# A nanobody against a pectinesterase inhibitor domain

The starting design is a 113-residue nanobody resting against the helices of its target, a pectinesterase inhibitor domain-containing protein from Apioideae. All structures and binding effects here are computed, not measured, and may be mistaken.

Target sequence: MASNMYQHLARVWLVMAMIGLFASATEAFGNNRFCKTSDYKQICNLMVKDANNWHDATRNAIQSSIDVAVTLQKMTPTLDKALGRLPGNSKDSTTSTCKETFDNTVDDLKQCLKFLDNNDTASLNIHLSAATSVTDCQDAFQESGAELPPRVAKITEELSKYVSNCLAVSEQT

Starting nanobody: DVQLVESGGGLVQPGGSLRLSCAASESSIVRRVMAWYRQGPGEQRELVAVITPDGRTYYADSVKGRFTISRDNAKNMVYLLMSNLRPEDTAVYYCNRVGRKPWGQGTQVTVSS

Numbering is sequential along each chain, with no antibody scheme. The binder's framework residue L47 and CDR2 residues V50 and Y58 gather around target I126, while binder D61 sits near the like-charged target D120. In CDR1, R32 forms a salt bridge with target D136, and V33 lies against target T132 and S133. From CDR3, V98 meets target A130, the G99 backbone hydrogen-bonds to target N104, and R100 also pairs with D136.

Each candidate mutates the incumbent, the best nanobody so far, and is compared with it.

## Around target D136

R32K/R56S changes the CDR1 arginine paired with target D136 and a CDR2 arginine with no lasting contact. Once these mutations are introduced, the nanobody becomes a weaker predicted binder, so the starting design stays. The candidate cannot be placed reliably on the target. Lysine keeps the charge, so arginine's reach and broad hydrogen-bonding tip may matter, though R56S could equally be responsible.

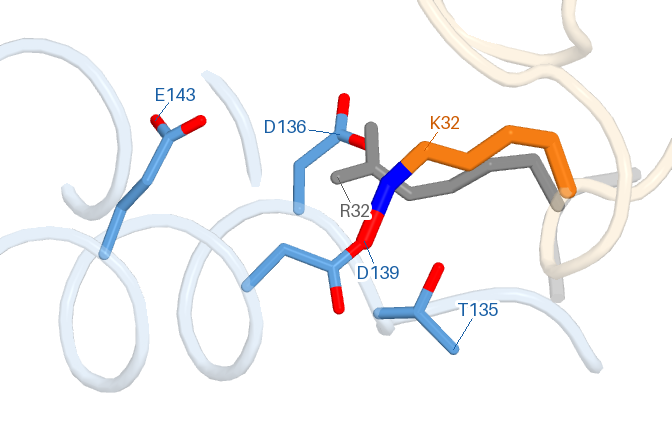
R32K near target D136, D139 and E143, with the old side chain gray, the new one orange and target residues blue. Each close-up shows one of several predicted models, with close polar atoms joined by dashes; the text goes by what most predictions agree on, which may be fewer bonds.

V33H/R100G replaces the valine against target T132 and S133, and the arginine that touches target T97 and pairs with D136. This candidate is predicted to bind far better and becomes the incumbent. H33 keeps valine's packing and adds hydrogen bonds to T132 and D136, while G100 only grazes target E100. The pose shifts, separating binder D61 from target D120. Histidine plausibly suits this polar patch better than valine, but the two mutations share the credit.

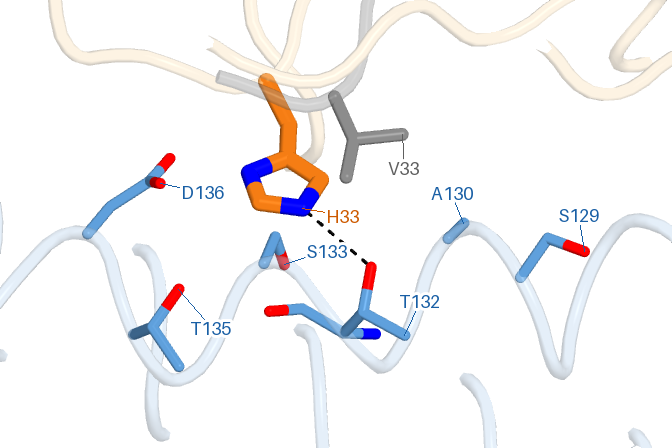
V33H beside target T132, S133 and D136.

## The surface around target A130 and S133

V98Y enlarges a CDR3 valine now nestled against target A130 and S133. The modelled grip loosens sharply, and V98 stays. Tyrosine still meets A130 and gains a hydrogen bond to target D108, but binder V50 loses target I126. Perhaps the ring fits only at a cost to packing elsewhere: a new hydrogen bond need not mean a better interface.

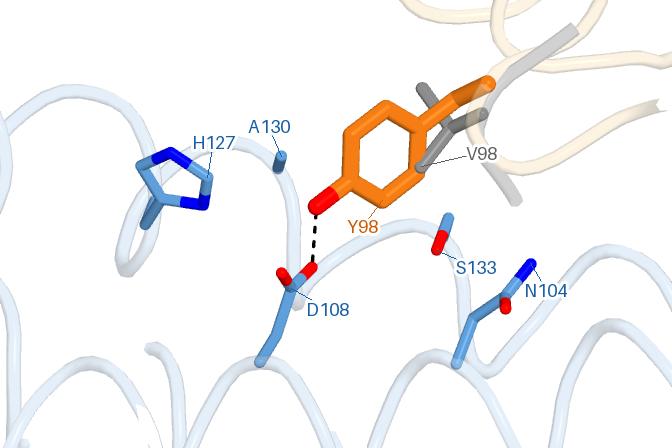
V98Y among target D108, A130 and S133.

H33W/V98T exchanges the histidine bonded to target T132 and D136, along with that same valine. With both introduced, the nanobody becomes a much weaker predicted binder, and neither is kept. No dependable pose emerges. Tryptophan may be too bulky for histidine's site, or threonine too polar for valine's.

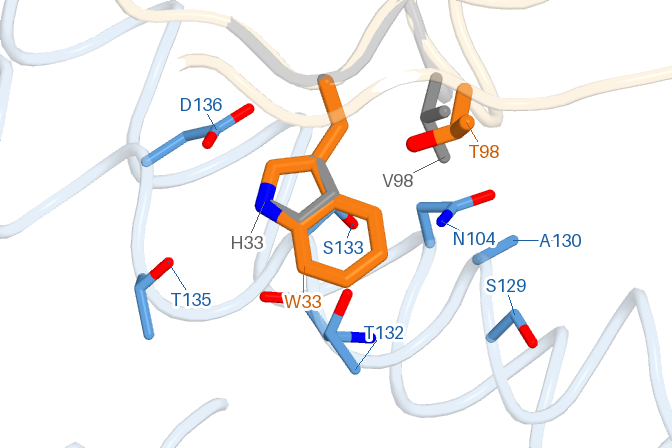
H33W/V98T laid onto the incumbent's pose, near target A130, T132 and D136.

H33V/G99N restores valine in place of the hydrogen-bonding histidine and alters a CDR3 glycine that skims target E100 and N104. This variant is expected to bind far worse, and the incumbent stands. Its placement is uncertain. Valine's side chain cannot make histidine's hydrogen bonds, a likely cost, although asparagine may contribute too.

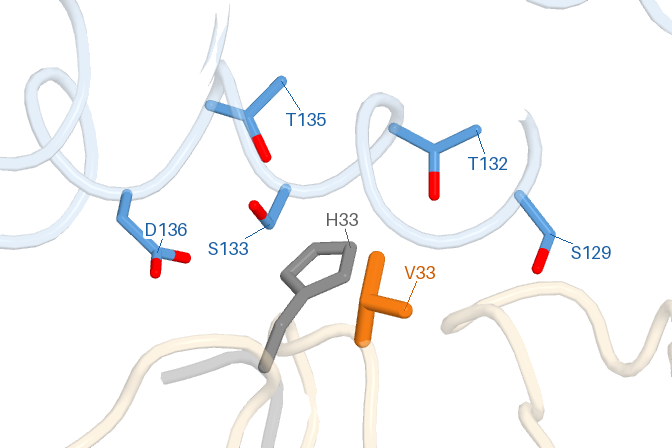
H33V beside target T132, S133 and D136.

## CDR3 and the target helix from T97 to D108

Y58P/G100N changes a CDR2 tyrosine resting on target S129 and the glycine near target E100. The predicted grip tightens, making this the incumbent. P58 retains the S129 contact, and N100 hydrogen-bonds to target T101. Binder R97 gains a hydrogen bond to target T97, while binder R32 moves its salt bridge from target D136 to E143. The new amide may help seat CDR3, but its effect cannot be separated from proline's.

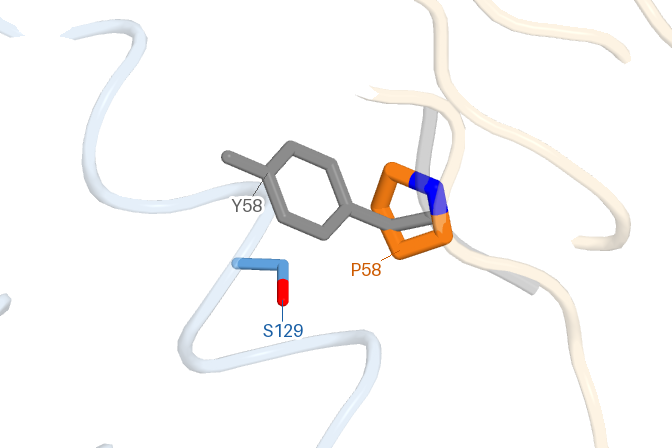
Y58P next to target S129.

G99Y puts a large side chain where glycine only brushes target E100 and N104. Once it is introduced, the nanobody becomes a tighter predicted binder, and the mutation carries forward. Y99 spans target T101, N104, T105 and D108 on one side and A130, A131 and S133 on the other, hydrogen-bonding to D108 and the A131 backbone. Its own backbone bonds to N104. This lone mutation earns the credit, probably by filling a groove with a polar-tipped ring.

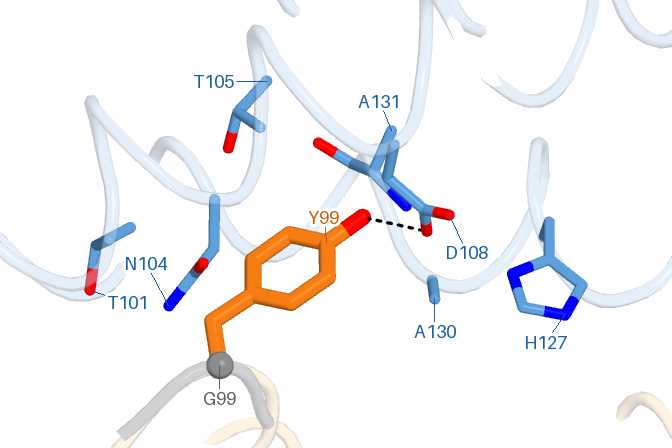
G99Y among target N104, T105, D108, A130 and A131.

## CDR1 and its target contacts

S27Y/R32G alters a serine at the fringe of target E143 and the arginine that pairs with E143 while lying along D136, D139 and A140. The variant is computed to bind far worse and is dropped. Y27 and G32 scarcely reach the target, and binder N100 loses its contacts. Binder R31 takes over the E143 salt bridge, suggesting that charge pairing alone may not replace R32's packing.

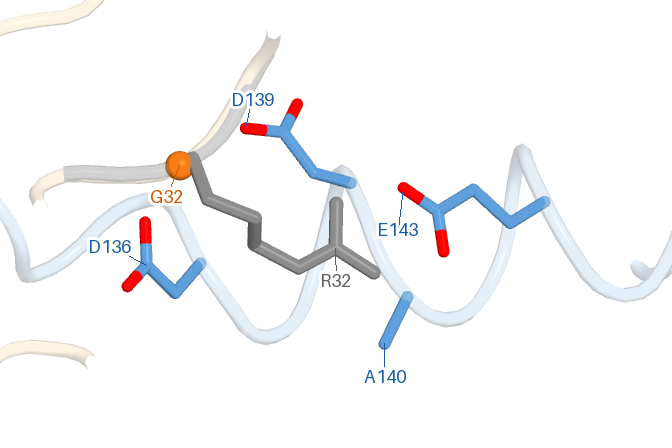
R32G near target D136, D139, A140 and E143.

H33V/Y99N removes the histidine on target T132 and D136 and the tyrosine in the groove. The modelled grip loosens greatly, so both rings stay. V33 touches target A130 and S133, and N99 keeps a hydrogen bond to target D108 without tyrosine's broad packing. Losses at either site could explain the result.

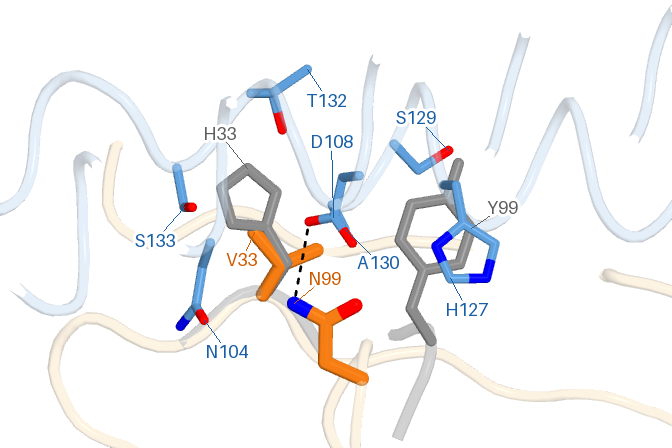
H33V/Y99N near target D108, A130 and S133, with the incumbent laid onto the new pose.

## CDR2 and CDR3 across the helical face

Y59D makes an acid of a CDR2 tyrosine that hardly meets target I126. With this mutation, the nanobody becomes a far weaker predicted binder, and Y59 is retained. D59 is similarly peripheral, so its own contacts explain little. Elsewhere, binder D61 loses target A122, and binder Y99 loses its T105 contact and A131 hydrogen bond. Tyrosine may support the nanobody's own shape.

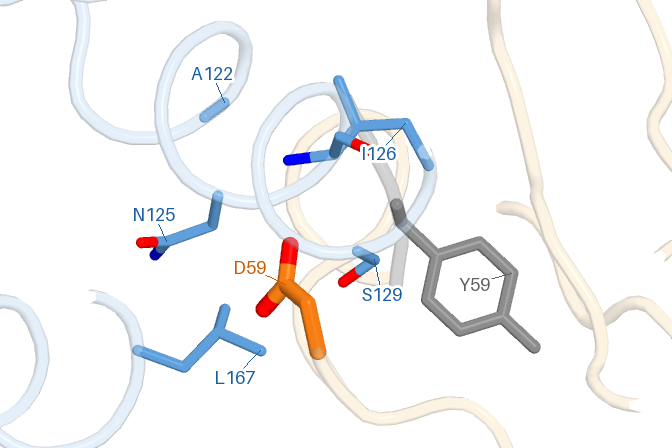
Y59D near target A122, N125 and I126, with the incumbent laid onto the new pose.

S28T/Y99H changes a CDR1 serine glancing off target E143 and the tyrosine spanning the groove. This variant is predicted to bind better and takes over as incumbent. H99 hydrogen-bonds to target T105, D108 and S133 and keeps the backbone bond to N104. T28 has no stable contact, though binder R31 gains a salt bridge with target D139. Histidine's compact polar ring may better match the groove's hydroxyls and carboxylate, but S28T could help indirectly.

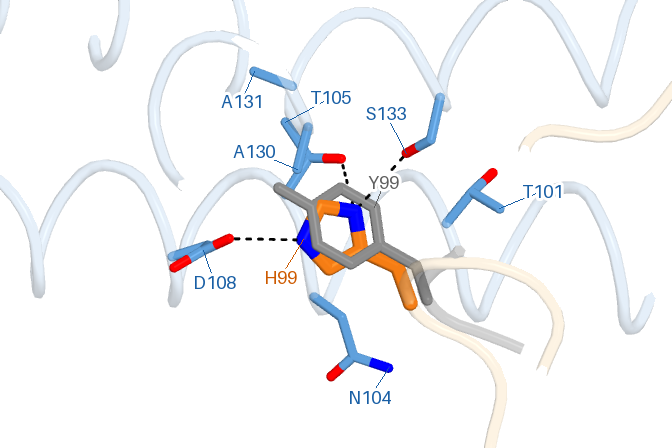
Y99H among target N104, T105, D108 and S133.

T52Y/R56S alters two CDR2 residues at target T132: the threonine just reaches it, and the arginine now hydrogen-bonds to it. The computed grip loosens markedly, and the incumbent holds. With no trustworthy pose, crowding by tyrosine and loss of arginine's bond remain guesses.

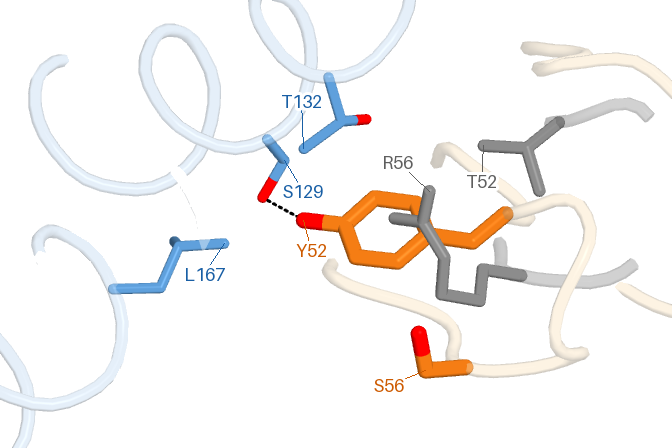
T52Y/R56S near target S129, T132 and L167.

R97Q/H99K replaces the arginine bonded to target T97 and the histidine in the groove. Once both are in place, predicted binding becomes much weaker, and neither carries forward. Q97 loses the T97 bond. K99 forms a salt bridge with target D108 but gives up T105, A130 and S133. Complementary charge seems a poor substitute for a fitted ring, though R97Q may share the blame.

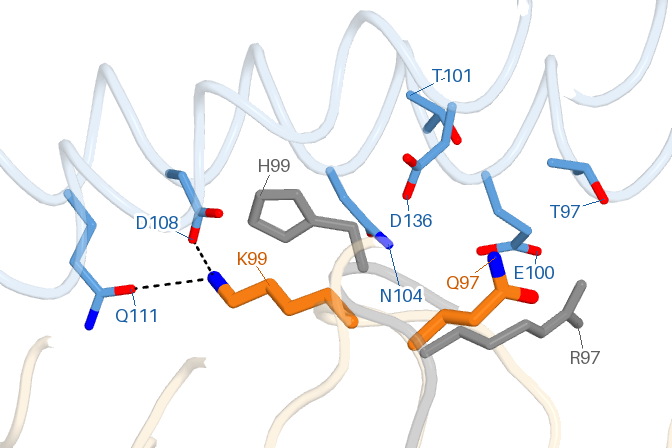
R97Q/H99K near target T97, N104 and D108.

T52V/P53A changes CDR2 residues in faint contact with target T132 and D136, respectively. The variant is expected to bind far worse and is set aside. It has no reliable pose, and such light contacts do not explain the loss. Threonine's hydroxyl or proline's rigidity may hold the loop in shape.

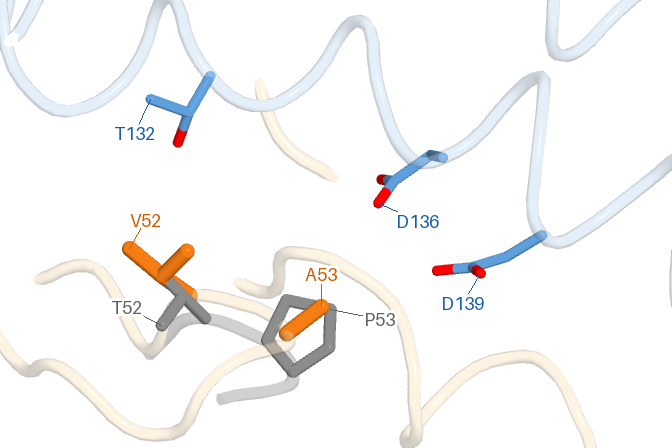
T52V/P53A laid onto the incumbent's pose, near target T132, D136 and D139.

R97D reverses the charge of the CDR3 arginine bonded to target T97. The predicted grip loosens drastically, so R97 stays. The variant's position on the target is unresolved. A short acid probably forfeits the hydrogen bond and is repelled by this acidic face.

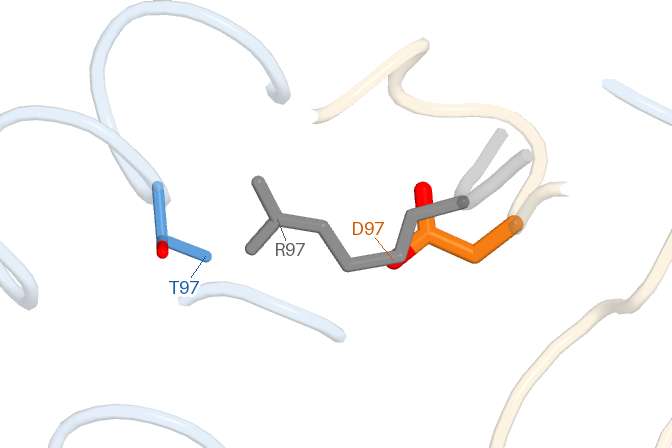
R97D beside target T97.

## The whole interface

The best design is the S28T/Y99H candidate, which differs from the start by S28T/V33H/Y58P/G99H/R100N. It is predicted to bind far better than the start, with a confidently modelled interface.

Its sequence: DVQLVESGGGLVQPGGSLRLSCAASESTIVRRHMAWYRQGPGEQRELVAVITPDGRTPYADSVKGRFTISRDNAKNMVYLLMSNLRPEDTAVYYCNRVHNKPWGQGTQVTVSS

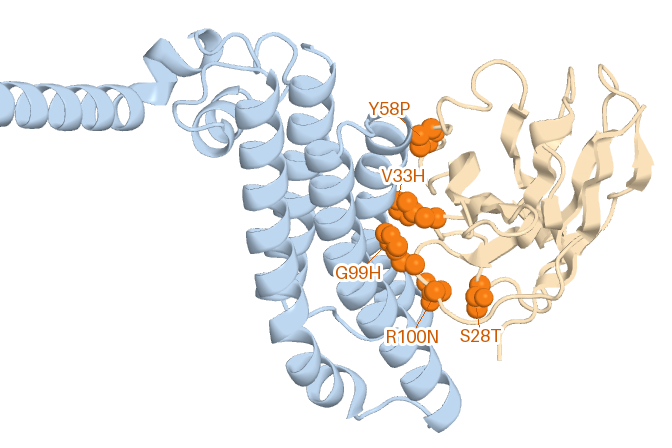
The final complex, with the target pale blue, the binder pale orange and side chains that differ from the start as orange spheres.

The predictions favor polar rings that both pack and hydrogen-bond at two binder positions: histidine at 33, against target T132 and D136, and histidine or tyrosine at 99, in the groove by target D108. Nearby, they favor compact valine at 98 and accommodate asparagine at 100 and proline at 58. Hydrophobic binder residues L47 and V50 cover target I126.

Around this core, the favored binder keeps its arginines: R31 and R32 pair with target D139 and E143, while R56 and R97 hydrogen-bond to target threonines. The predictions disfavor acids at 59 and 97, tyrosine at 98, and the tested combinations that remove H33 or the ring at 99. They also argue for caution at binder T52, P53 and Y59, where residues that hardly meet the target may still support those that do.